Designing a minibinder for prokineticin Bm8-b

How can a helical protein grip a surface made largely of loops? This site on prokineticin Bm8-b, from the toad Bombina maxima, mixes oily side chains with charges and exposed backbone. Covering the oily groups releases water, but burying a polar group is costly unless it finds a new partner.

The target sequence: AVITGVRDRDAQCGSGTCCAASAFSRNIRFCVPLGNNGEECHPASHKVPYNGKRLSSLCPCNTGLTCSKSGEKYQCS

The 78-residue starting binder: SEIEELRELYKKLAKIYSKEEAEEVYEEYKFNIEEVTPKGLLKFYKIIMRIPDSEDRREMFLFFFAILIEYLEKLKNN

Computed backbone of the complex, before any changes:
Amino acid sequence: AVITGVRDRDAQCGSGTCCAASAFSRNIRFCVPLGNNGEECHPASHKVPYNGKRLSSLCPCNTGLTCSKSGEKYQCS
Amino acid sequence: SEIEELRELYKKLAKIYSKEEAEEVYEEYKFNIEEVTPKGLLKFYKIIMRIPDSEDRREMFLFFFAILIEYLEKLKNN
């Protein structure tokens, strides 16, 4: 297959990343870095490691940051 | 506009990635792809930009490009 980096669960991703769903399919996941300062987050995204198939396209915030509401959306800060 | 941003991204990525390879990716995954919107495409692009330079990142950009091509073709025909 042309795409070989598809994953299912956090255990298949390295430290500092989570296995997040693509914006266009709940069945396609890949390893994405945890949210850094100012980056958008979803407060319901499961903490890393999540043993299931994450449905959110956004990872939790990186160590030391909190996902909090800023205006109309949530951001890591 | 978001659509104009996407057209500029198309021009940029078309210089880097093969349309033929992107078509192969689209054909492999087309039945798994849900609703595509301009905001969704831009959000996905921003997420991929955060991935360190790697073969995985290249594959995700190619996946994005495949979806983008198809989306823009639909706009042209509508």
């Amino acid at each position: 297959a042309v795409i070989t980096g598809v994953r299912d669960r956090d255990a298949q991703c390295g430290s500092g990343t989570c296995c997040a769903a693509s914006a266009f399919s709940r069945n396609i996941r890949f390893c994405v870095p945890l949210g850094n300062n100012g980056e958008e987050c979803h407060p319901a995204s499961h903490k890393v490691p999540y043993n299931g198939k994450r449905l959110s396209s956004l990872c939790p915030c990186n160590t030391g940051l909190t996902c909090s509401k800023s205006g109309e959306k949530y951001q890591c800060s | 506009s978001e659509i104009e941003e996407l057209r500029e991204l198309y021009k940029k990525l078309a210089k880097i990635y093969s349309k033929e390879e992107a078509e192969e990716v689209y054909e492999e995954y087309k039945f798994n792809i849900e609703e595509v919107t301009p905001k969704g495409l831009l959000k996905f692009y921003k997420i991929i930009m955060r991935i360190p330079d790697s073969e995985d990142r290249r594959e995700m950009f190619l996946f994005f490009f495949a979806i983008l091509i198809e989306y823009l073709e639909k706009l042209k025909n509508n």

All structures and outcomes here are computed from modelled interfaces, not measured. Each design modifies the incumbent, the best binder so far. Target residues are called such, and all others are the binder's.

We begin with E27D, I51H and M60Q. Glu27 has no steady contact, the loop residue Ile51 rests on target Pro33, and Met60 in helix 4 on target Phe30. Where does this design stand against the start?

Result: About level in predicted binding, so the start remains the incumbent. His51 and Gln60 keep those contacts and add hydrogen bonds to the backbone of target Cys31, but the binder shifts and helix 2 trades contacts, perhaps cancelling any gain.

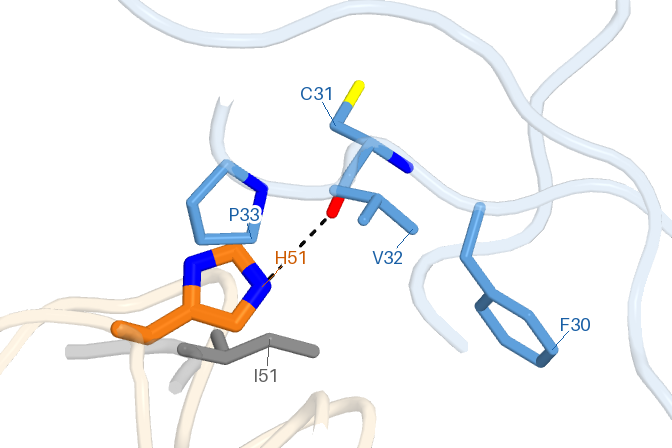
I51H beside target Cys31 and Pro33, with the old side chain gray, the new one orange and target residues blue. Dashes in these pictures mark polar contacts in a single prediction; only those that persist from model to model count as bonds in the text.

Suppose we make E28K, F44Q, D56E and M60Q. Glu28 touches target Ala1, Phe44 in helix 3 meets target Phe24 and Phe30, Asp56 grazes target Gly5 and Arg7, and Met60 meets target Phe30. Is this a poorer binder?

Result: No, it is predicted to be better, and becomes the incumbent. Gln44 and Gln60 hydrogen-bond to the target backbone at Ala23 and Cys31, the longer Glu56 forms a salt bridge with target Arg7, and Lys28 has no steady partner. The polar pairings probably help, though none is tested alone.

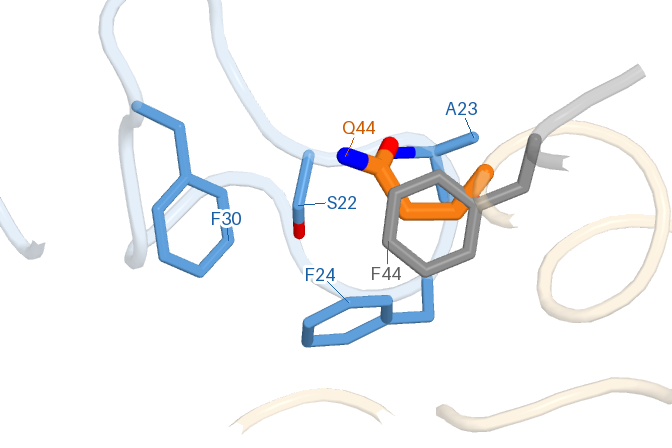
F44Q among target Ser22, Ala23, Phe24 and Phe30.

Next come K43W, Q44D, I47L and Q60Y. Lys43, Gln44 and Gln60 hydrogen-bond to target Ser57, Ala23 and Cys31 respectively, while Ile47 touches target Val32. What happens to binding?

Result: Predicted binding is greatly reduced. No reliable bound arrangement emerges, so contacts cannot tell us which substitution is responsible.

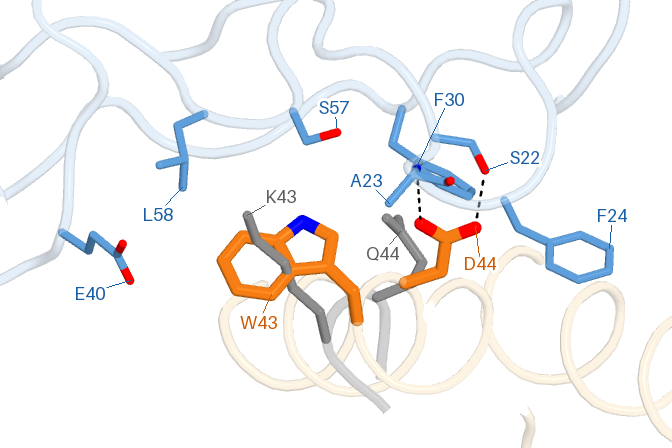
Q44D and K43W near target Ala23, Phe24 and Ser57.

Consider R50W, E59L and F63V. Arg50 in helix 3 pairs with target Glu39 and bonds to the backbone of target Pro33 and Leu34. In helix 4, Glu59 touches target Ile3 and Thr4, and Phe63 spans target Thr4, Val6, Phe24, Ile28 and Phe30. Where does this design fall?

Result: Behind the incumbent in the prediction. Leu59 keeps its neighbours and Val63 keeps some, but Trp50 only brushes target Pro33. Losing arginine's charge and hydrogen bonds is a plausible cost.

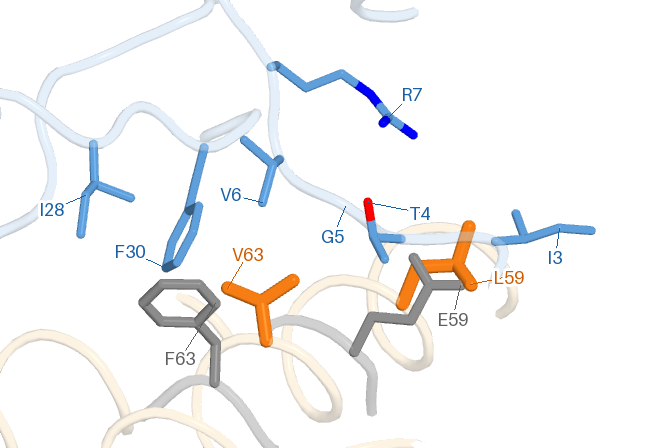
F63V and E59L near target Ile3, Thr4 and Phe30.

Now take N32I, I51H and F63S. Asn32 in helix 2 has no steady partner, Ile51 touches target Pro33, and Phe63 covers the hydrophobic patch around target Ile28 and Phe30. Would binding suffer?

Result: No, modelled binding improves, and all three substitutions carry forward. Ile32 lies against target Phe24, Ser25 and Ile28, His51 stays on target Pro33, and Ser63 bonds to the backbone of target Thr4. Ile32 may take over part of the lost ring's job while serine satisfies a backbone group.

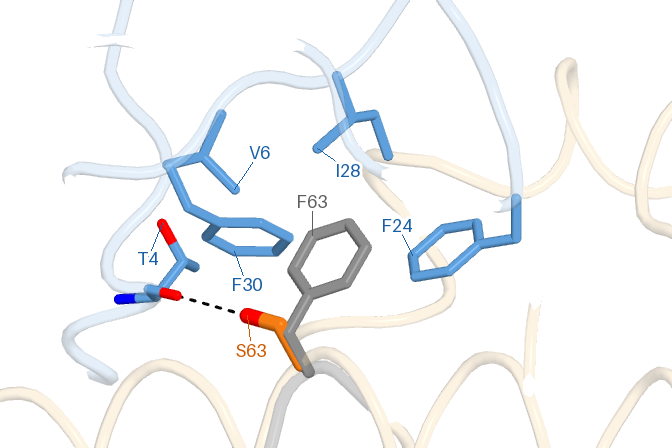
F63S amid target Thr4, Val6, Phe24, Ile28 and Phe30.

With K11L, E27D and I67V, we alter two residues without steady target contacts, plus Ile67 in helix 4, which touches target Phe24. What is the consequence?

Result: Computed binding is essentially unaltered, and the incumbent stays. Val67 still reaches target Phe24, suggesting that the extra carbon is dispensable.

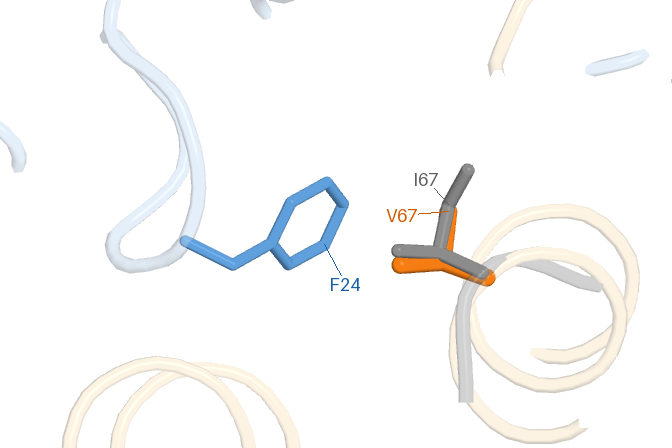
I67V beside target Phe24.

Try Y29F, H51F and E59A. Tyr29 in helix 2 lies on target Thr4, Val6 and Ile28, and His51 on target Pro33. Glu59 touches target Ile3 and now pairs with target Arg7. How does this design compare?

Result: It is predicted to be about level, and is not kept. Phe51 spreads onto target Thr17, Cys31 and Val32, while Phe29 leaves target Ile28 and Ala59 cannot form the salt bridge. Gains and losses may balance.

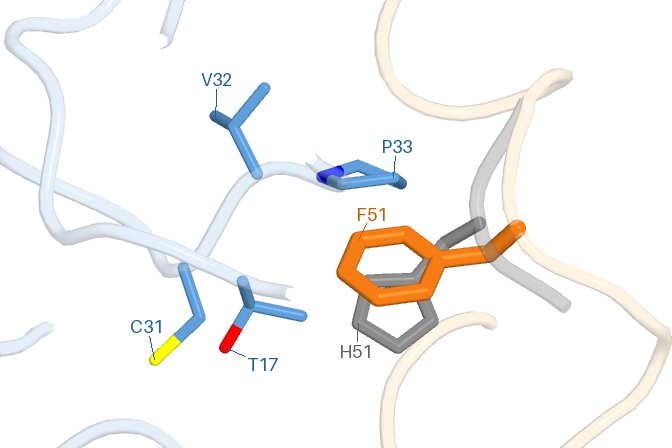
H51F with target Thr17, Cys31, Val32 and Pro33.

Imagine Y29F, I32V, K39E and Q60M. Tyr29 and Ile32 share target Ile28, Lys39 has no steady contact, and Gln60 bonds to target Cys31. Do we get a poorer binder?

Result: Yes, a far poorer one by prediction. Met60 still touches target Phe30 but loses the hydrogen bond, Val32 leaves target Phe24, and Phe29 leaves target Val6. New backbone hydrogen bonds from Val32 apparently do not compensate.

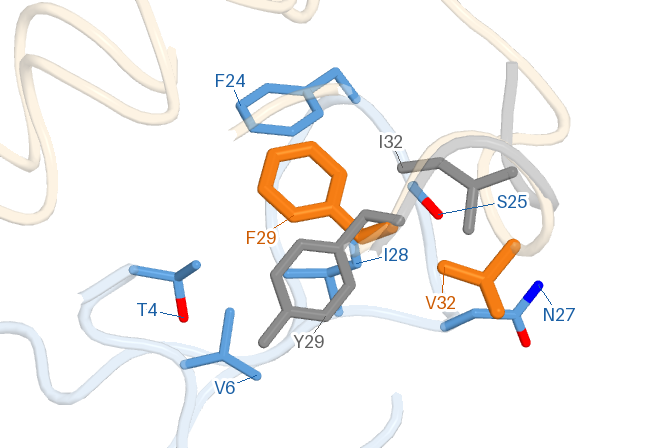
I32V and Y29F near target Val6, Phe24 and Ile28.

Turn to I16E, E59A and I67V. Ile16 in helix 1 has no steady target partner, Glu59 meets target Ile3 and Arg7, and Ile67 meets target Phe24. How would you sum up the effect?

Result: Slightly enhanced predicted binding, giving a new incumbent. Ala59 fits against target Ile3 and Thr4, Val67 keeps its contact, and Glu21 reaches target Val2. Both E59A and I67V appeared earlier in level designs, so the source of this small gain is unclear.

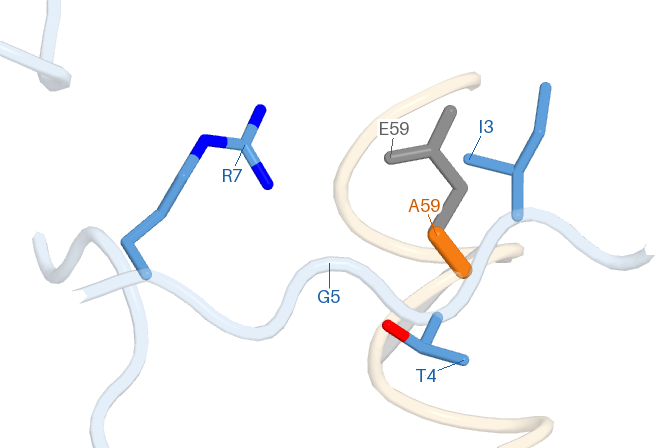
E59A beside target Ile3, Thr4 and Arg7.

The next design carries V25A, R50F and H51W. Val25 in helix 2 touches target Val2 and Thr4, Arg50 pairs with target Glu39, and His51 now bonds to the backbone of target Cys31. Where does it stand?

Result: Far behind in the calculation, with no dependable placement on the target. Exchanging two polar anchors for bulky rings could be responsible, but there are no contacts to confirm it.

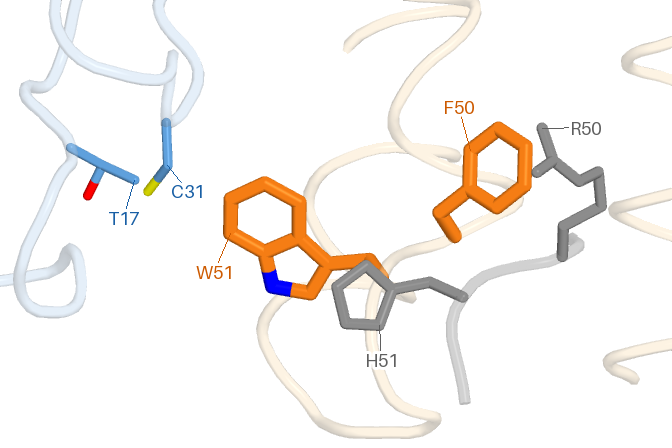
H51W and R50F with target Thr17 and Cys31, the old binder overlaid on the new pose.

Suppose E35D, Q44F, A59S and S63Q are present. Glu35 in helix 2 hydrogen-bonds to target Ser25 and Asn27, Gln44 to target Ala23, and Ser63 to target Thr4, which Ala59 also touches. Is binding weaker?

Result: Yes, it is predicted to be far weaker. The binder shifts, the shorter Asp35 loses its partners, and Phe44 and Gln63 make packing contacts without the old hydrogen bonds. Ser59 bonds to the backbone of target Thr4, seemingly too little in return.

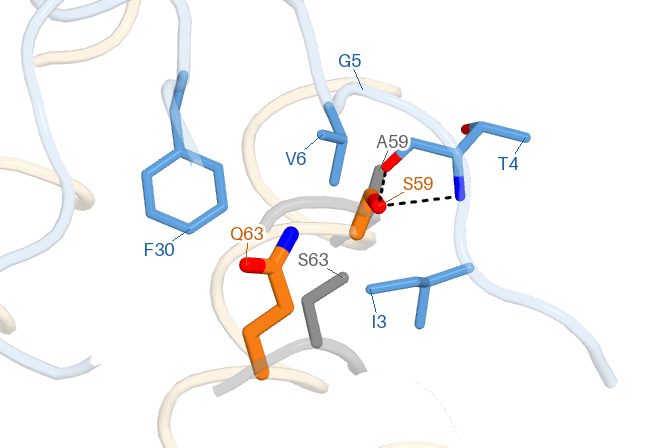
S63Q and A59S near target Ile3, Thr4 and Phe30.

Now combine Q44F, H51T, E56Y and A59S. Gln44 and His51 hold the target backbone at Ala23 and Cys31, Glu56 pairs with target Arg7, and Ala59 sits on target Ile3 and Thr4. What follows for binding?

Result: A large computed reduction, with the binder displaced. Tyr56 bonds to the backbone of target Gly5 and Cys31, but the salt bridge and the hydrogen bonds from positions 44 and 51 vanish, which probably outweighs that gain.

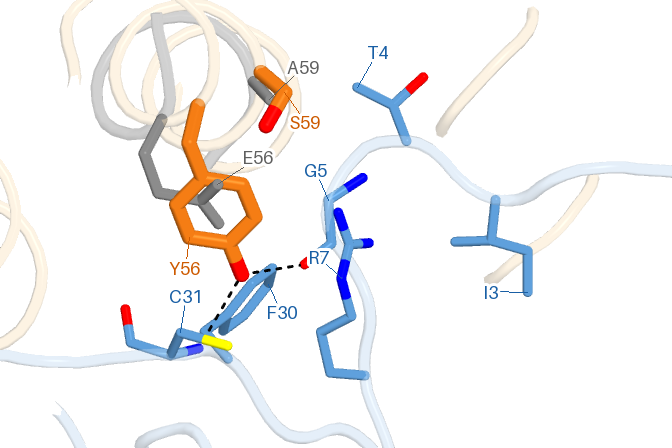
E56Y and A59S near target Thr4, Gly5, Arg7 and Cys31.

A59V and Q60Y enlarge two neighbours in helix 4. Ala59 touches target Ile3 and Thr4, and Gln60 target Phe30 and Cys31. Where does this pair place the design?

Result: Far behind the incumbent in modelled binding. Both positions keep their partners, including the hydrogen bond to target Cys31, so that bond alone is not enough. Added bulk may disturb the fit elsewhere, since Val25 leaves target Thr4 and Ile32 leaves target Phe24.

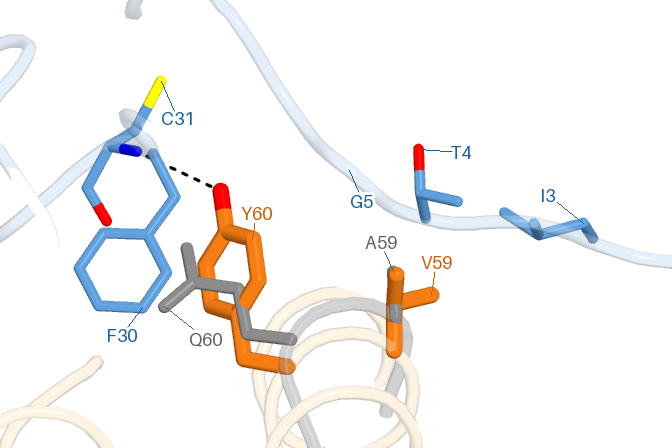
Q60Y and A59V near target Ile3, Gly5, Phe30 and Cys31.

Q60M and S63F restore two starting residues. Gln60 and Ser63 both touch target Phe30, and bond to the target backbone at Cys31 and Thr4. Would going back make a poorer binder?

Result: Yes, the prediction is poorer. Met60 meets target Gly5 and Phe30, and Phe63 regains broad hydrophobic contact, but both hydrogen bonds go. Here, pairing with the backbone seems worth more than extra oily surface.

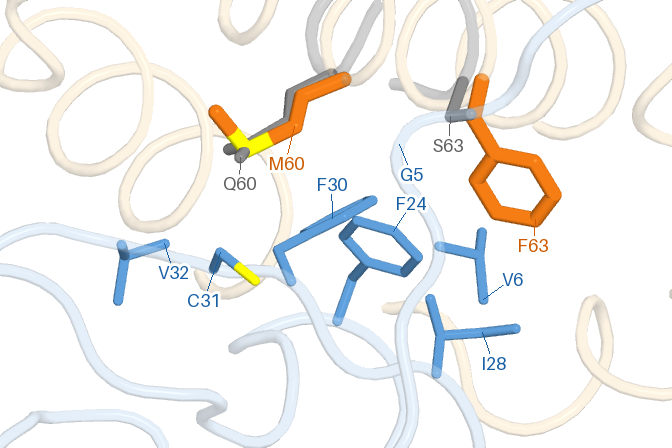
S63F and Q60M near target Phe24, Ile28, Phe30 and Cys31.

Take L13V and L62I. Leu13 in helix 1 has no steady target contact, and Leu62 in helix 4 rests on target Val2. What is the effect?

Result: Predicted binding is slightly enhanced, and both are kept. Ile62 merely grazes target Val2, while Phe31 gains contact with target Ile28. The contacts offer no clear explanation.

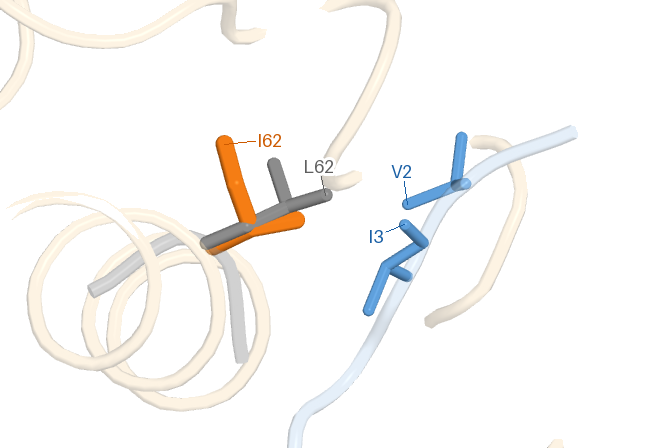
L62I beside target Val2 and Ile3.

Consider Y29F with D53P. Tyr29 now touches target Val6 and Ile28, while Asp53 lies in a loop without a steady target partner. Where does this design stand?

Result: Ahead in the prediction, making it the incumbent. Phe29 adds target Thr4 to its contacts, and Pro53 stays off the target. Proline may stiffen the loop near Arg50, which gains packing against target Pro33. Since Y29F also appeared in a level design and a far poorer one, we cannot credit it alone.

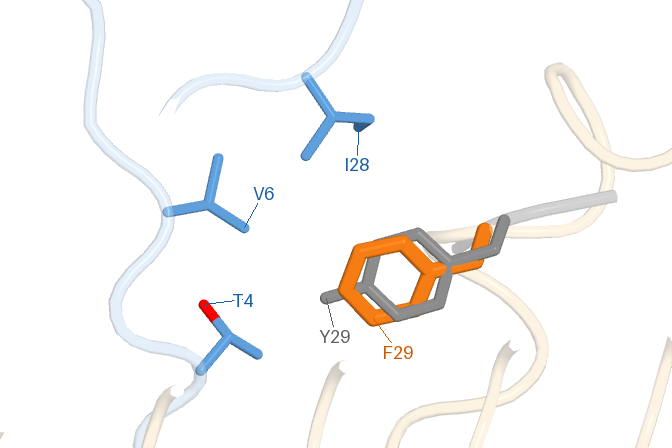
Y29F against target Thr4, Val6 and Ile28.

Suppose we introduce F29M, A59L and Q60L. Phe29 covers target Thr4, Val6 and Ile28, Ala59 meets target Ile3 and Thr4, and Gln60 bonds to target Cys31. Does the binder get worse?

Result: Yes, far worse as computed. Met29 makes only glancing contact, Leu59 exchanges target Thr4 for Gly5, and Leu60 loses the hydrogen bond. Looser packing, crowding and an unpaired backbone group may all contribute.

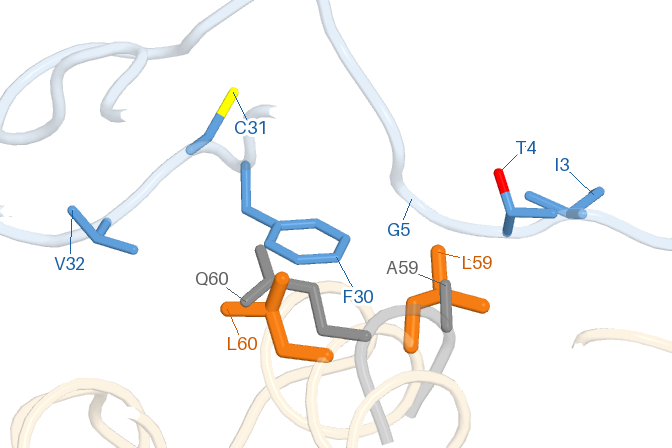
A59L and Q60L near target Ile3, Gly5, Phe30 and Cys31.

Look at F31V and R50Q. Phe31 in helix 2 rests on target Asn27 and Ile28, and Arg50 engages target Pro33, Leu34 and Glu39. What becomes of binding?

Result: It is predicted to fall. Val31 has no steady contact, and Gln50 touches target Pro33 without the salt bridge or hydrogen bonds. Shorter reach at both positions and the missing charge are likely causes.

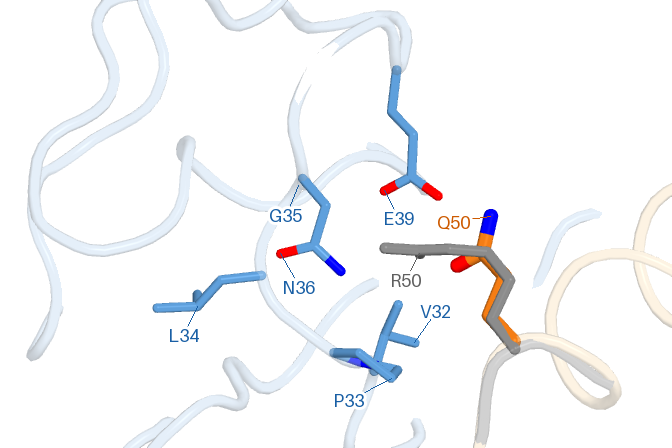
R50Q near target Pro33, Leu34 and Glu39.

F29Y and A59S each add a hydroxyl group. Phe29 lies on target Thr4, Val6 and Ile28, and Ala59 on target Ile3 and Thr4. How does this design compare with the incumbent?

Result: It falls behind in predicted binding. Ser59 keeps alanine's contacts without gaining a hydrogen bond to the target, and Tyr29 retains only target Ile28. The hydroxyls may be giving up water for little return.

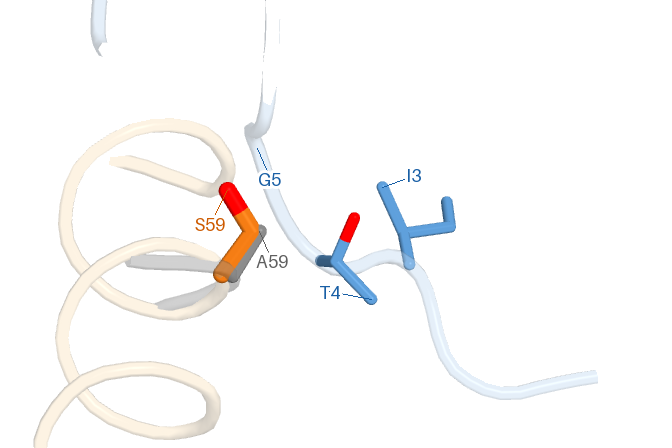
A59S beside target Ile3, Thr4 and Gly5.

The best design overall is therefore the one that introduces Y29F and D53P together. It carries L13V, I16E, E28K, Y29F, N32I, F44Q, I51H, D53P, D56E, E59A, M60Q, L62I, F63S and I67V. It is predicted to bind far better than the start, with a confidently modelled interface.

Its sequence: SEIEELRELYKKVAKEYSKEEAEEVYEKFKFIIEEVTPKGLLKQYKIIMRHPPSEERRAQFISFFAVLIEYLEKLKNN

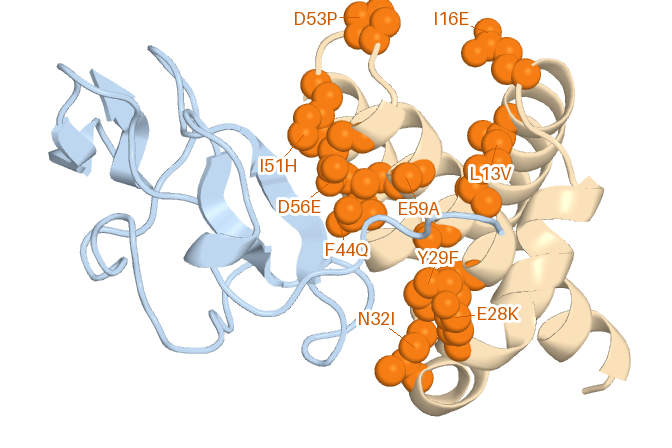
The final complex, with the target pale blue, the binder pale orange and side chains that differ from the start as orange spheres.

So what does this target want? Substitutions come in groups, so each lesson is an inference, but the predictions favor hydrophobic cover combined with well-placed polar groups. Val25, Phe29, Phe31 and Ile32 in helix 2 supply nonpolar surface for target Val2, Val6, Phe24 and Ile28. Val36, Leu41 and Val67 also gather around target Phe24, and Ile47 covers target Val32.

For the target's exposed backbone, the predictions favor Gln44, Gln60 and Ser63, which pair with target Ala23, Cys31 and Thr4. They also favor complementary charges, Arg50 for target Glu39 and Glu56 for target Arg7, along with Glu35 reaching target Ser25 and Asn27. Position 51 seems more tolerant, while a small alanine suits position 59.

The predictions argue against removing Arg50, replacing Gln44 or Gln60, or enlarging Ala59, since every design that does so falls behind. Above all, they discourage trading a hydrogen bond to the target's backbone for a larger oily side chain.